Biochemist: Which surface of the target, a polymerase nucleotidyl transferase domain-containing protein from Cyanophyceae, does this antibody Fv cover?

Structural biologist: A patch of strands, loops and neighbouring helices, where arginines and acidic residues lie among hydrophobic side chains. All the structures and outcomes here are computed, so every statement about binding is a prediction from a modelled interface, not a measurement.

Biochemist: I number each chain sequentially, without an antibody numbering scheme.

The target is: MTSTSPRTEQVLSTLRLHRGDWQKRFHVVDIGIFGSVARGDARPDSDVDVWVRLEPLTPYALVHLKQELETLLSTAVDLVRLRERMNPSLKQRILDEGLRP

The starting antibody is: VH: QVQLVQSGAEVKKPGASVKVSCKASGYTFTKRNIEWVRQAPRQGLEWMGEIDGGDGNTRLNQKFKDRVTMTRDTSTSTVYMELSSLRSEDTAVYYCARSGNLIGIDYWGQGTLVTVSS VL: DIVMTQTPLSLSVTPGQPASISCRSSQSLLTSGGNDELYWYLHKPGQPPQLLIYEVESRFSGVPDRFSGSGSGTDFTLKISRVEAEDVGVYYCMQDSQLPLTFGGGTKVEIK

The two are predicted to dock like this:
């Protein structure tokens, strides 16, 4: 992890740019990426795996955030919400691979 | 279009086993859990357990722990639920359903009727 | 186990009129993240169950806005502002706060 691929940094820069706005509008308290884009081995058409924590979760926030991410990144986004009763293997992948902007 | 397609109805005798399949499509199978829920005639819905599509780990309702086995095959995107030592009260419709990334159970299979009679 | 109690057991509703279904849990569904993990499903005759409302108030994709959810802690409500023929079926609440996942006993809605 001594260098980040161009696509990885492009995605992280986009998240960094909008993080403050999402905190205000969607109550995002933490956000990052994982999966192939985070590892730097994504194909150009790969989905972007994004993990997020919202506190509190407000009505429709997840749908709206997903839509906004897809628009900003011009690709499909697999949005994962960190929550207590989440899939344990998915949580471990986020811990192992996750990158914050 | 997420889709879960289950195997067909089964008629079994008490003491036998049944294995119900659930083939998933329309999403990355290894990134989500599959839940199993059953409904006996004139009864409510009862959660039986879940399996992680990625690593195959399970968490089972203690009521069924000794009689239920859940497995999956990533090459076919299919999960299996096997219930052994069948009794007449196991007569029910068995559903698979997806959960995981954002919310709990979102999409359900069509159901598989299992009838246990002597 | 968290017990989910639904009332009423059945509703017979004139088309176009509102309907209201109550769901009460035996303990709080609030998680440490500040969210109540309460879901509503509709089981129409001849179809698999379908998700209507997740996280108390959020309508799932394709669900009409005549469906609304509310509540917190242990008391939750599903409302249908104007019941239509396609709304016939059995409605279930479900909690995803802790395992085992548990469902309410169901509320049958029919048109009279």
């Amino acid at each position: 992890m001594t260098s980040t691929s161009p696509r990885t940094e492009q995605v992280l820069s986009t998240l960094r740019l909008h993080r403050g706005d999402w905190q205000k509008r969607f109550h995002v308290v933490d956000i990052g990426i994982f999966g192939s884009v985070a590892r730097g081995d994504a194909r150009p058409d790969s989905d972007v795996d994004v993990w997020v924590r919202l506190e509190p979760l407000t009505p429709y926030a997840l749908v709206h955030l997903k839509q906004e991410l897809e628009t900003l990144l011009s690709t499909a986004v697999d949005l994962v919400r960190l929550r207590e009763r989440m899939n344990p293997s998915l949580k471990q992948r986020i811990l192992d691979e996750g990158l914050r902007p | 279009q997420v889709q879960l397609v289950q195997s067909g109805a089964e008629v079994k005798k008490p003491g036998a086993s049944v294995k119900v399949s659930c083939k998933a499509s329309g999403y990355t199978f290894t990134k989500r859990n599959i839940e199993w829920v059953r409904q006996a005639p004139r009864q409510g819905l009862e959660w039986m357990g879940e399996i992680d599509g990625g690593d195959g780990n399970t968490r089972l309702n203690q009521k069924f722990k000794d009689r239920v086995t859940m497995t999956r095959d990533t090459s076919t995107s299919t999960v299996y639920m096997e219930l052994s030592s069948l009794r007449s009260e196991d007569t029910a419709v068995y559903y698979c359903a997806r959960s995981g990334n954002l919310i709990g159970i979102d999409y359900w299979g069509q159901g598989t009727l299992v009838t246990v009679s002597s | 186990d968290i017990v989910m109690t639904q009332t009423p057991l059945s509703l017979s509703v004139t088309p176009g009129q509102p309907a209201s279904i109550s769901c009460r849990s035996s303990q709080s569904l609030l998680t440490s993240g500040g969210n109540d993990e309460l879901y509503w499903y509709l089981h129409k005759p001849g179809q698999p169950p379908q998700l209507l409302i997740y996280e108390v108030e959020s309508r799932f994709s394709g669900v009409p806005d005549r469906f609304s959810g509310s509540g917190s802690g242990t008391d939750f409500t599903l409302k249908i502002s104007r019941v239509e023929a396609e709304d016939v079926g059995v409605y279930y609440c479900m909690q995803d706060s802790q395992l085992p996942l548990t469902f309410g006993g169901g509320t049958k809605v029919e048109i009279k």

Each trial is compared with the parent sequence, meaning the best design up to that point. What does light E57S, in CDR-L2, do?

Structural biologist: The starting antibody has no reliable pose on the target, so I can't assign partners to light E57. Predicted binding is about unchanged. The pose stays uncertain with serine, and the mutation is not kept.

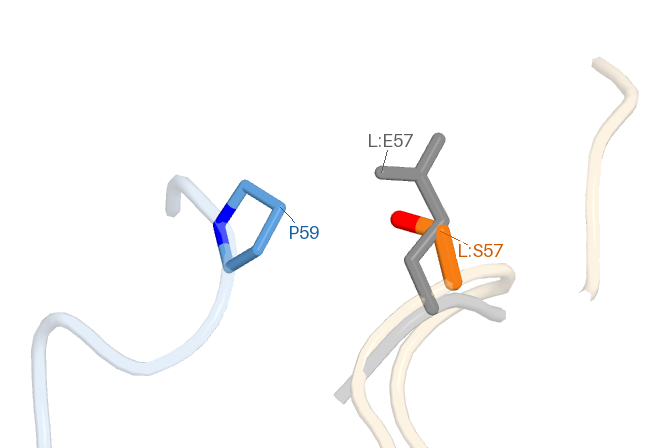
Light E57S is shown with target P59, with the old side chain gray, the new one orange and target residues blue. These views use one predicted model apiece and draw its polar contacts as dashes; the text follows the consensus of the predictions, so the two can differ.

Biochemist: And light E57R, which reverses the charge?

Structural biologist: Starting from the same unplaced glutamate, this is expected to neither help nor hurt. The complex remains ill defined, and the parent sequence stands.

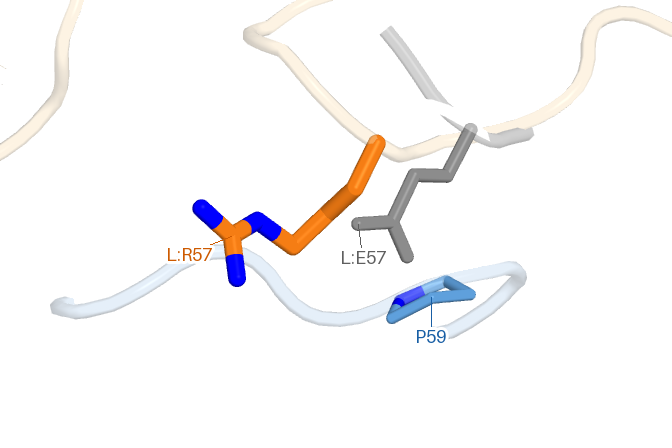
Light E57R is shown with target P59.

Biochemist: What about heavy D52L, in CDR-H2?

Structural biologist: The aspartate's contacts are unknown in this parent sequence. Leucine is predicted to weaken binding and is dropped. It removes a charge and the ability to hydrogen bond, but without a dependable pose I can't say which matters.

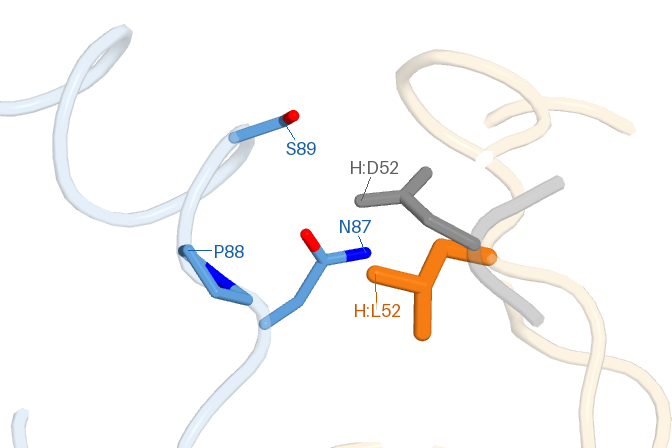
Heavy D52L appears with target N87, P88 and S89.

Biochemist: How does heavy E50M fare together with heavy G100S?

Structural biologist: Neither original residue, in CDR-H2 and CDR-H3 respectively, can be placed against the target. The pair is expected to hurt and is not kept. This variant has no settled pose either, and the two effects can't be separated.

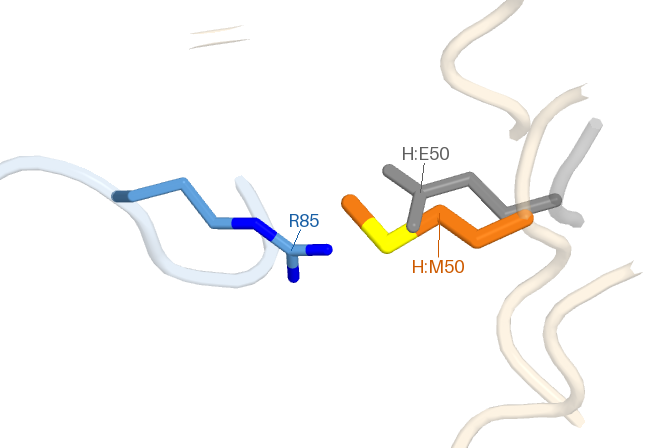
Heavy E50M is drawn with target R85.

Biochemist: Suppose heavy D52L is combined with light D96L, in CDR-L3?

Structural biologist: Both aspartates lack assignable partners. The variant is expected to be a weaker binder, so the parent sequence stays. Its placement is also doubtful, and since heavy D52L is unfavourable alone, this says little about light D96L.

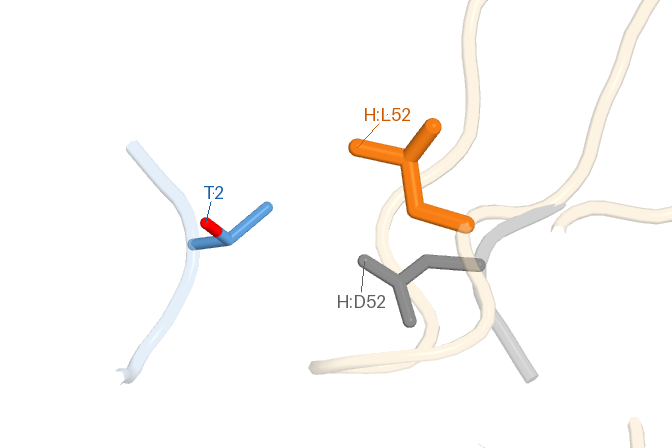
Heavy D52L is shown with target T2, with the old binder laid onto the new pose.

Biochemist: What happens with light G33I, in CDR-L1?

Structural biologist: I can't tell what the glycine faces here. The mutation is predicted to weaken binding and is set aside. A branched side chain could restrict the loop's shape, but there are no trustworthy contacts to support that.

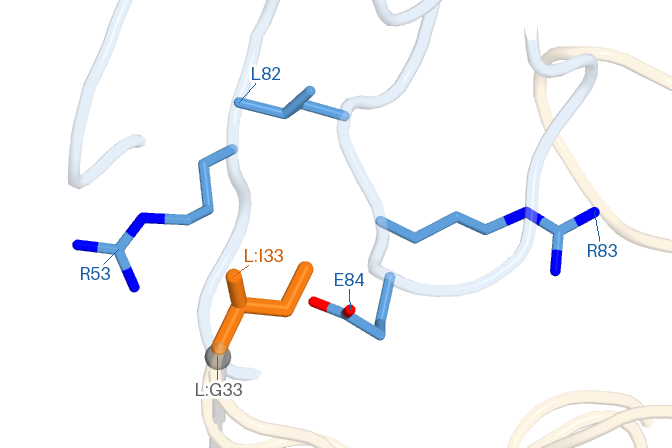
Light G33I appears with target R53, L82, R83 and E84, with the old binder superimposed on the new pose.

Biochemist: And heavy S99L, in CDR-H3?

Structural biologist: The serine likewise has no defined partners. Leucine is predicted to strengthen binding greatly, and this variant becomes the parent sequence. The antibody now takes a well-defined pose, with heavy L99 against target R85 and M86. Leucine probably gives the methionine and the arginine's hydrocarbon stem a nonpolar surface that the small, polar serine cannot.

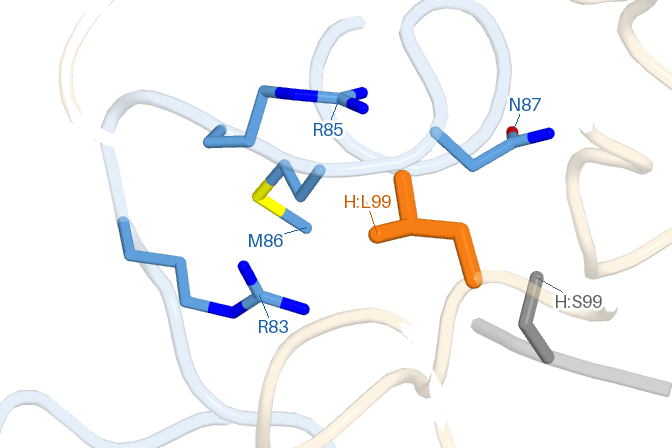
Heavy S99L is shown with target R83, R85, M86 and N87.

Biochemist: What about heavy K31N, in CDR-H1, with heavy N101Y, in CDR-H3?

Structural biologist: Heavy K31 forms salt bridges with target D49 and D78, though it lies near the positive target R93. Heavy N101 rests on target V80 and shares a backbone-to-backbone hydrogen bond with target R81. Binding is predicted to stay about level, so neither mutation is kept.

Heavy N31 meets target L90 and hydrogen bonds to target R93, while heavy Y101 covers target V80 and L90. Light E57 also comes against target P59. These gains may simply offset the lost salt bridges and backbone bond.

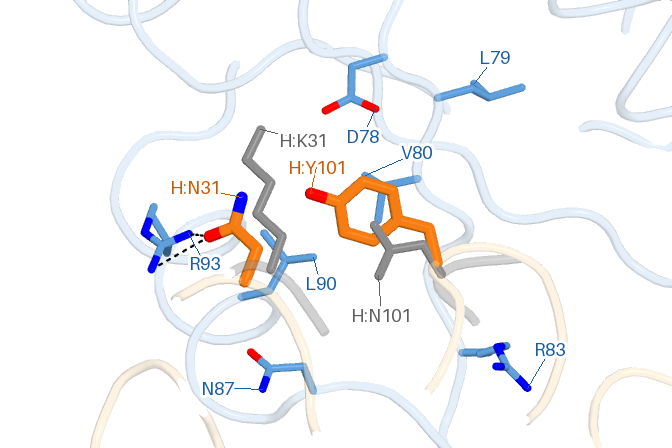
Heavy K31N and N101Y are drawn with target D78, L79, V80, R83, N87, L90 and R93.

Biochemist: How do heavy L99F and light G33K do together?

Structural biologist: Heavy L99 lies against target R85 and M86, and light G33 only grazes target L54, E55 and P56. The combination is expected to hurt, leaving the parent sequence in place.

Heavy F99 contacts target R83 and R85, leaving M86, and light K33 forms a salt bridge with target E55. The light chain gains other contacts, but heavy E35 loses its salt bridge to target R85, and heavy L102 loses its packing and backbone hydrogen bond with target R81. The interface seems to shift at the heavy chain's expense, and either mutation could be responsible.

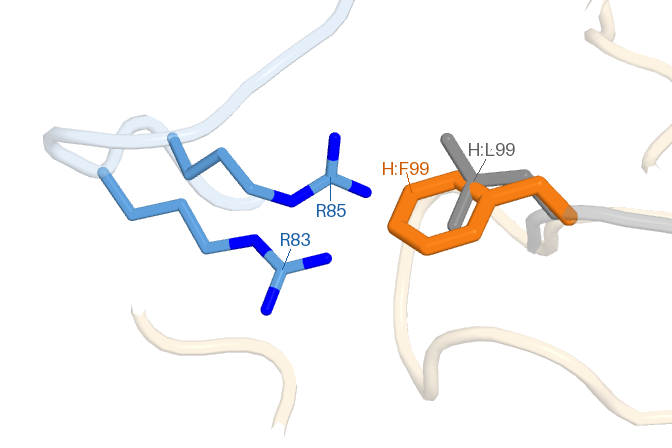
Heavy L99F appears with target R83 and R85, with the old binder laid onto the new pose.

Biochemist: And heavy R59Y, in CDR-H2, with light E55F, in CDR-L2?

Structural biologist: Heavy R59 sits near the like charge of target R85, while light E55 forms a salt bridge with target R81. This is expected to be a weaker binder and is not carried forward.

Heavy Y59 rests on target P88, and light F55 on target L57 and R81. However, the salt bridge is gone, heavy L99 leaves target M86, and light N35 leaves target P56. The aromatic contacts apparently don't repay those losses, though I can't blame one mutation.

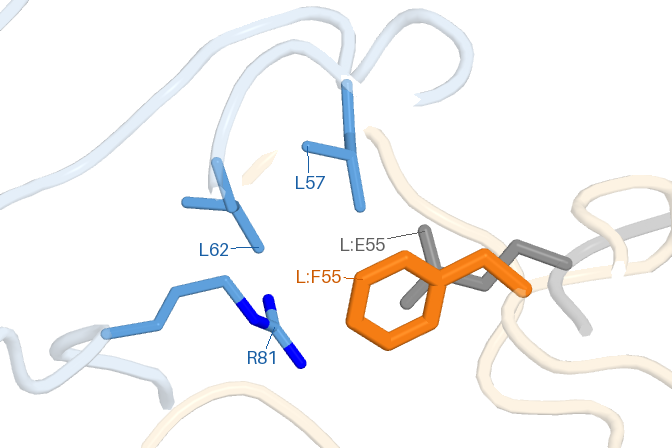
Light E55F is shown with target L57, L62 and R81.

Biochemist: What comes of light E57L with light S97L, in CDR-L3?

Structural biologist: Neither original residue touches the target consistently. The pair is expected to help, and both mutations enter the parent sequence. Light L57 just brushes target P59, and light L97 just brushes target R85. Such faint contacts don't explain the gain or show which leucine matters.

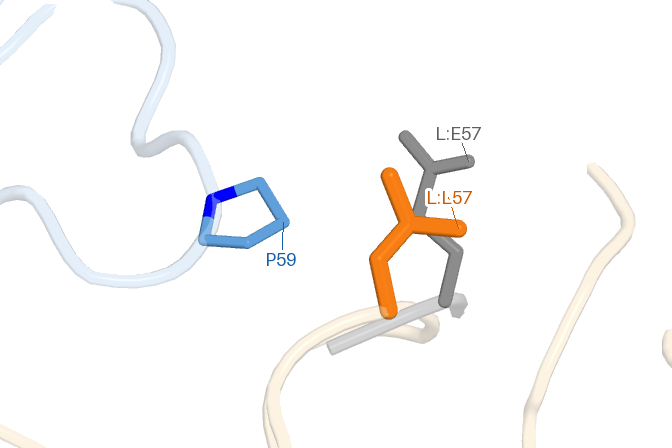
Light E57L is drawn with target P59.

Biochemist: How about heavy D55Q, in CDR-H2, with light N35I, in CDR-L1?

Structural biologist: Heavy D55 leans on target S89. Light N35 fits against target P56 and L57 and hydrogen bonds to the latter's backbone. The pair is predicted to weaken binding severely and is dropped. The antibody no longer has a reliable pose. Isoleucine's side chain cannot make that hydrogen bond, which may contribute, but heavy D55Q could matter too.

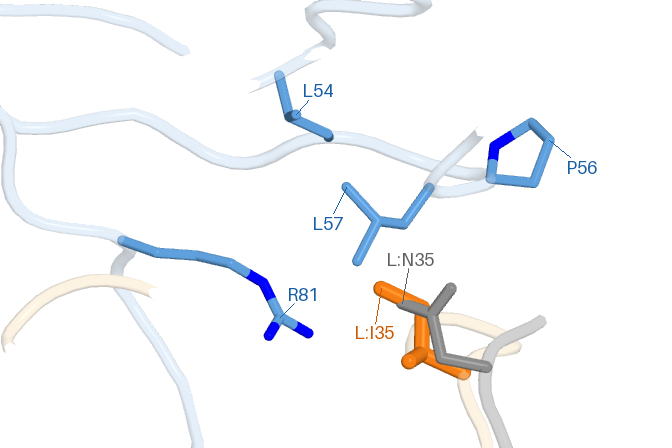
Light N35I appears with target L54, P56, L57 and R81.

Biochemist: And light N35D alone?

Structural biologist: It replaces the same asparagine on target P56 and L57. The variant is expected to be a far weaker binder, so asparagine stays.

Light D35 keeps the packing and hydrogen bond with target L57 and adds a salt bridge to target R81, but loses target P56. Target R83 gains salt bridges with light E37 and D96 while losing its hydrogen bond to the heavy G100 backbone. My inference is that the neutral amide supports an arrangement that extra charge pairs can't replace, although the contacts don't fully explain so large an effect.

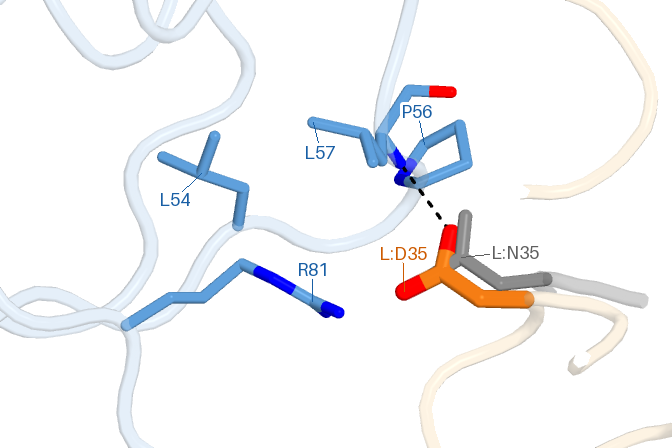
Light N35D is shown with target L54, P56, L57 and R81.

Biochemist: What does light G33F do?

Structural biologist: The glycine makes only glancing contact with target E55 and P56. Phenylalanine is expected to hurt badly and is not kept. The ring reaches target R53, R83 and E84, while packing is lost between heavy K31 and target L90, heavy L99 and target M86, and light N35 and target P56. Bulk here may displace the antibody, which would also fit the isoleucine and lysine trials.

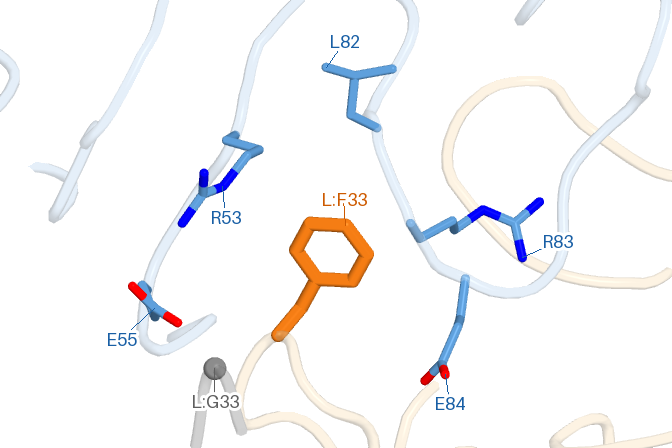
Light G33F is drawn with target R53, E55, L82, R83 and E84.

Biochemist: What about heavy N33T, in CDR-H1?

Structural biologist: Heavy N33 lies against target N87 and hydrogen bonds to it. Threonine is predicted to strengthen binding and joins the parent sequence. It keeps the hydrogen bond without the packing. Its shorter, branched side chain may offer that bond with less strain, but the contacts alone don't establish why.

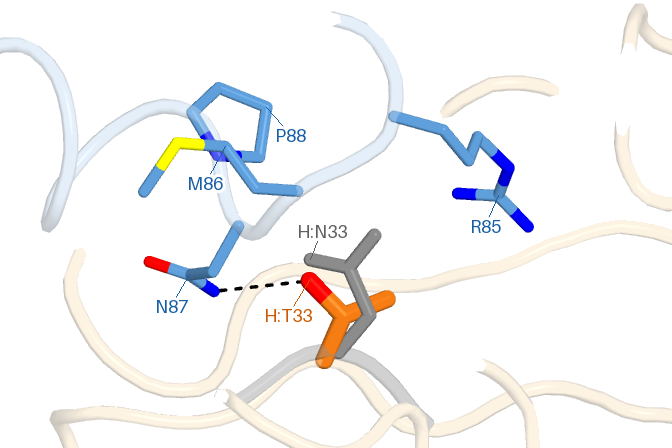
Heavy N33T appears with target R85, M86, N87 and P88.

Biochemist: And its neighbour, heavy R32H?

Structural biologist: Heavy R32 hydrogen bonds to target N87 through its own backbone. The variant is expected to be a stronger binder and becomes the parent sequence. Histidine preserves that bond, while heavy L102 loses its packing on target R81, so no new contact explains the result. Less positive charge near an arginine-rich surface is one possible reason.

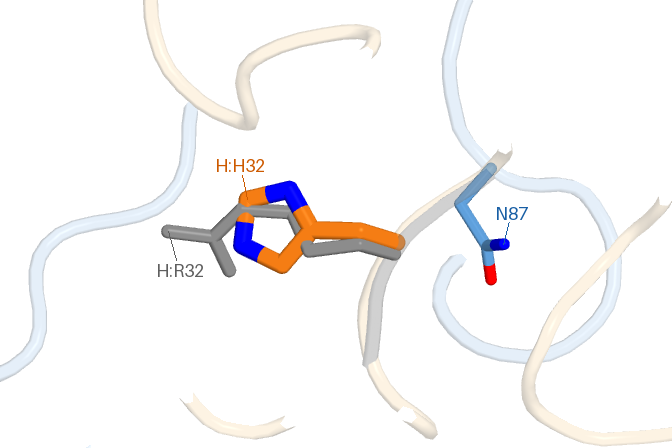
Heavy R32H is shown with target N87.

Biochemist: Which design ranks highest overall?

Structural biologist: The one carrying heavy R32H, N33T and S99L with light E57L and S97L. It is expected to be a far stronger binder than the start, and its interface is modelled with confidence.

Its sequence is: VH: QVQLVQSGAEVKKPGASVKVSCKASGYTFTKHTIEWVRQAPRQGLEWMGEIDGGDGNTRLNQKFKDRVTMTRDTSTSTVYMELSSLRSEDTAVYYCARLGNLIGIDYWGQGTLVTVSS VL: DIVMTQTPLSLSVTPGQPASISCRSSQSLLTSGGNDELYWYLHKPGQPPQLLIYEVLSRFSGVPDRFSGSGSGTDFTLKISRVEAEDVGVYYCMQDLQLPLTFGGGTKVEIK

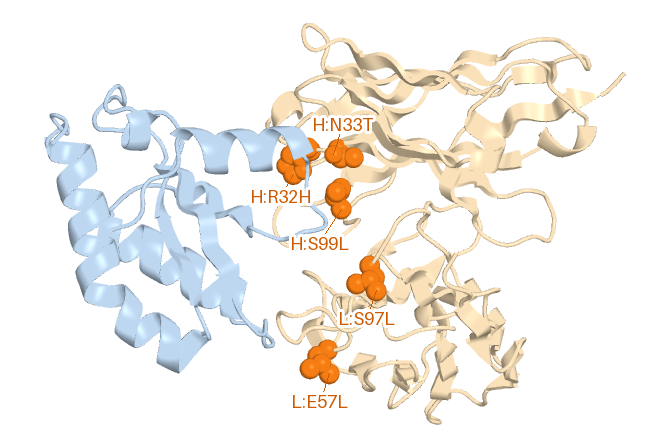
The whole final complex shows the target in pale blue and the binder in pale orange, with side chains that differ from the start as orange spheres.

Biochemist: So what does this target want from a binder?

Structural biologist: The predictions favour a hydrophobic CDR-H3 with polar contacts around it. Leucine at heavy 99, against target R85 and M86, gives the clearest gain. Heavy L102 covers target L62, L79 and V80, while the backbone from heavy G100 to I103 hydrogen bonds with target R81 and R83.

Around that loop, they favour acidic side chains facing the target's arginines. Heavy E35, heavy E50 and light D96 pair with target R85, and light E55 pairs with target R81 and R83, although no trial isolates these residues. Heavy K31 supplies the opposite charge for target D49 and D78.

Compact polar side chains suit the target's loops: heavy T33 at target N87, heavy D52 at target N87 and S89, and especially the neutral light N35 at target P56 and L57. Histidine at heavy 32 and the leucine pair at light 57 and 97 are also favoured, for less clear reasons.

The predictions argue against bulk at light 33, aspartate at light 35 and leucine at heavy 52. More tentatively, since the evidence comes from paired mutations, they disfavour phenylalanine at heavy 99, isoleucine at light 35 and hydrophobic replacements for the arginine-facing acids. A new contact is not expected to help if it unsettles the ones that already position the antibody.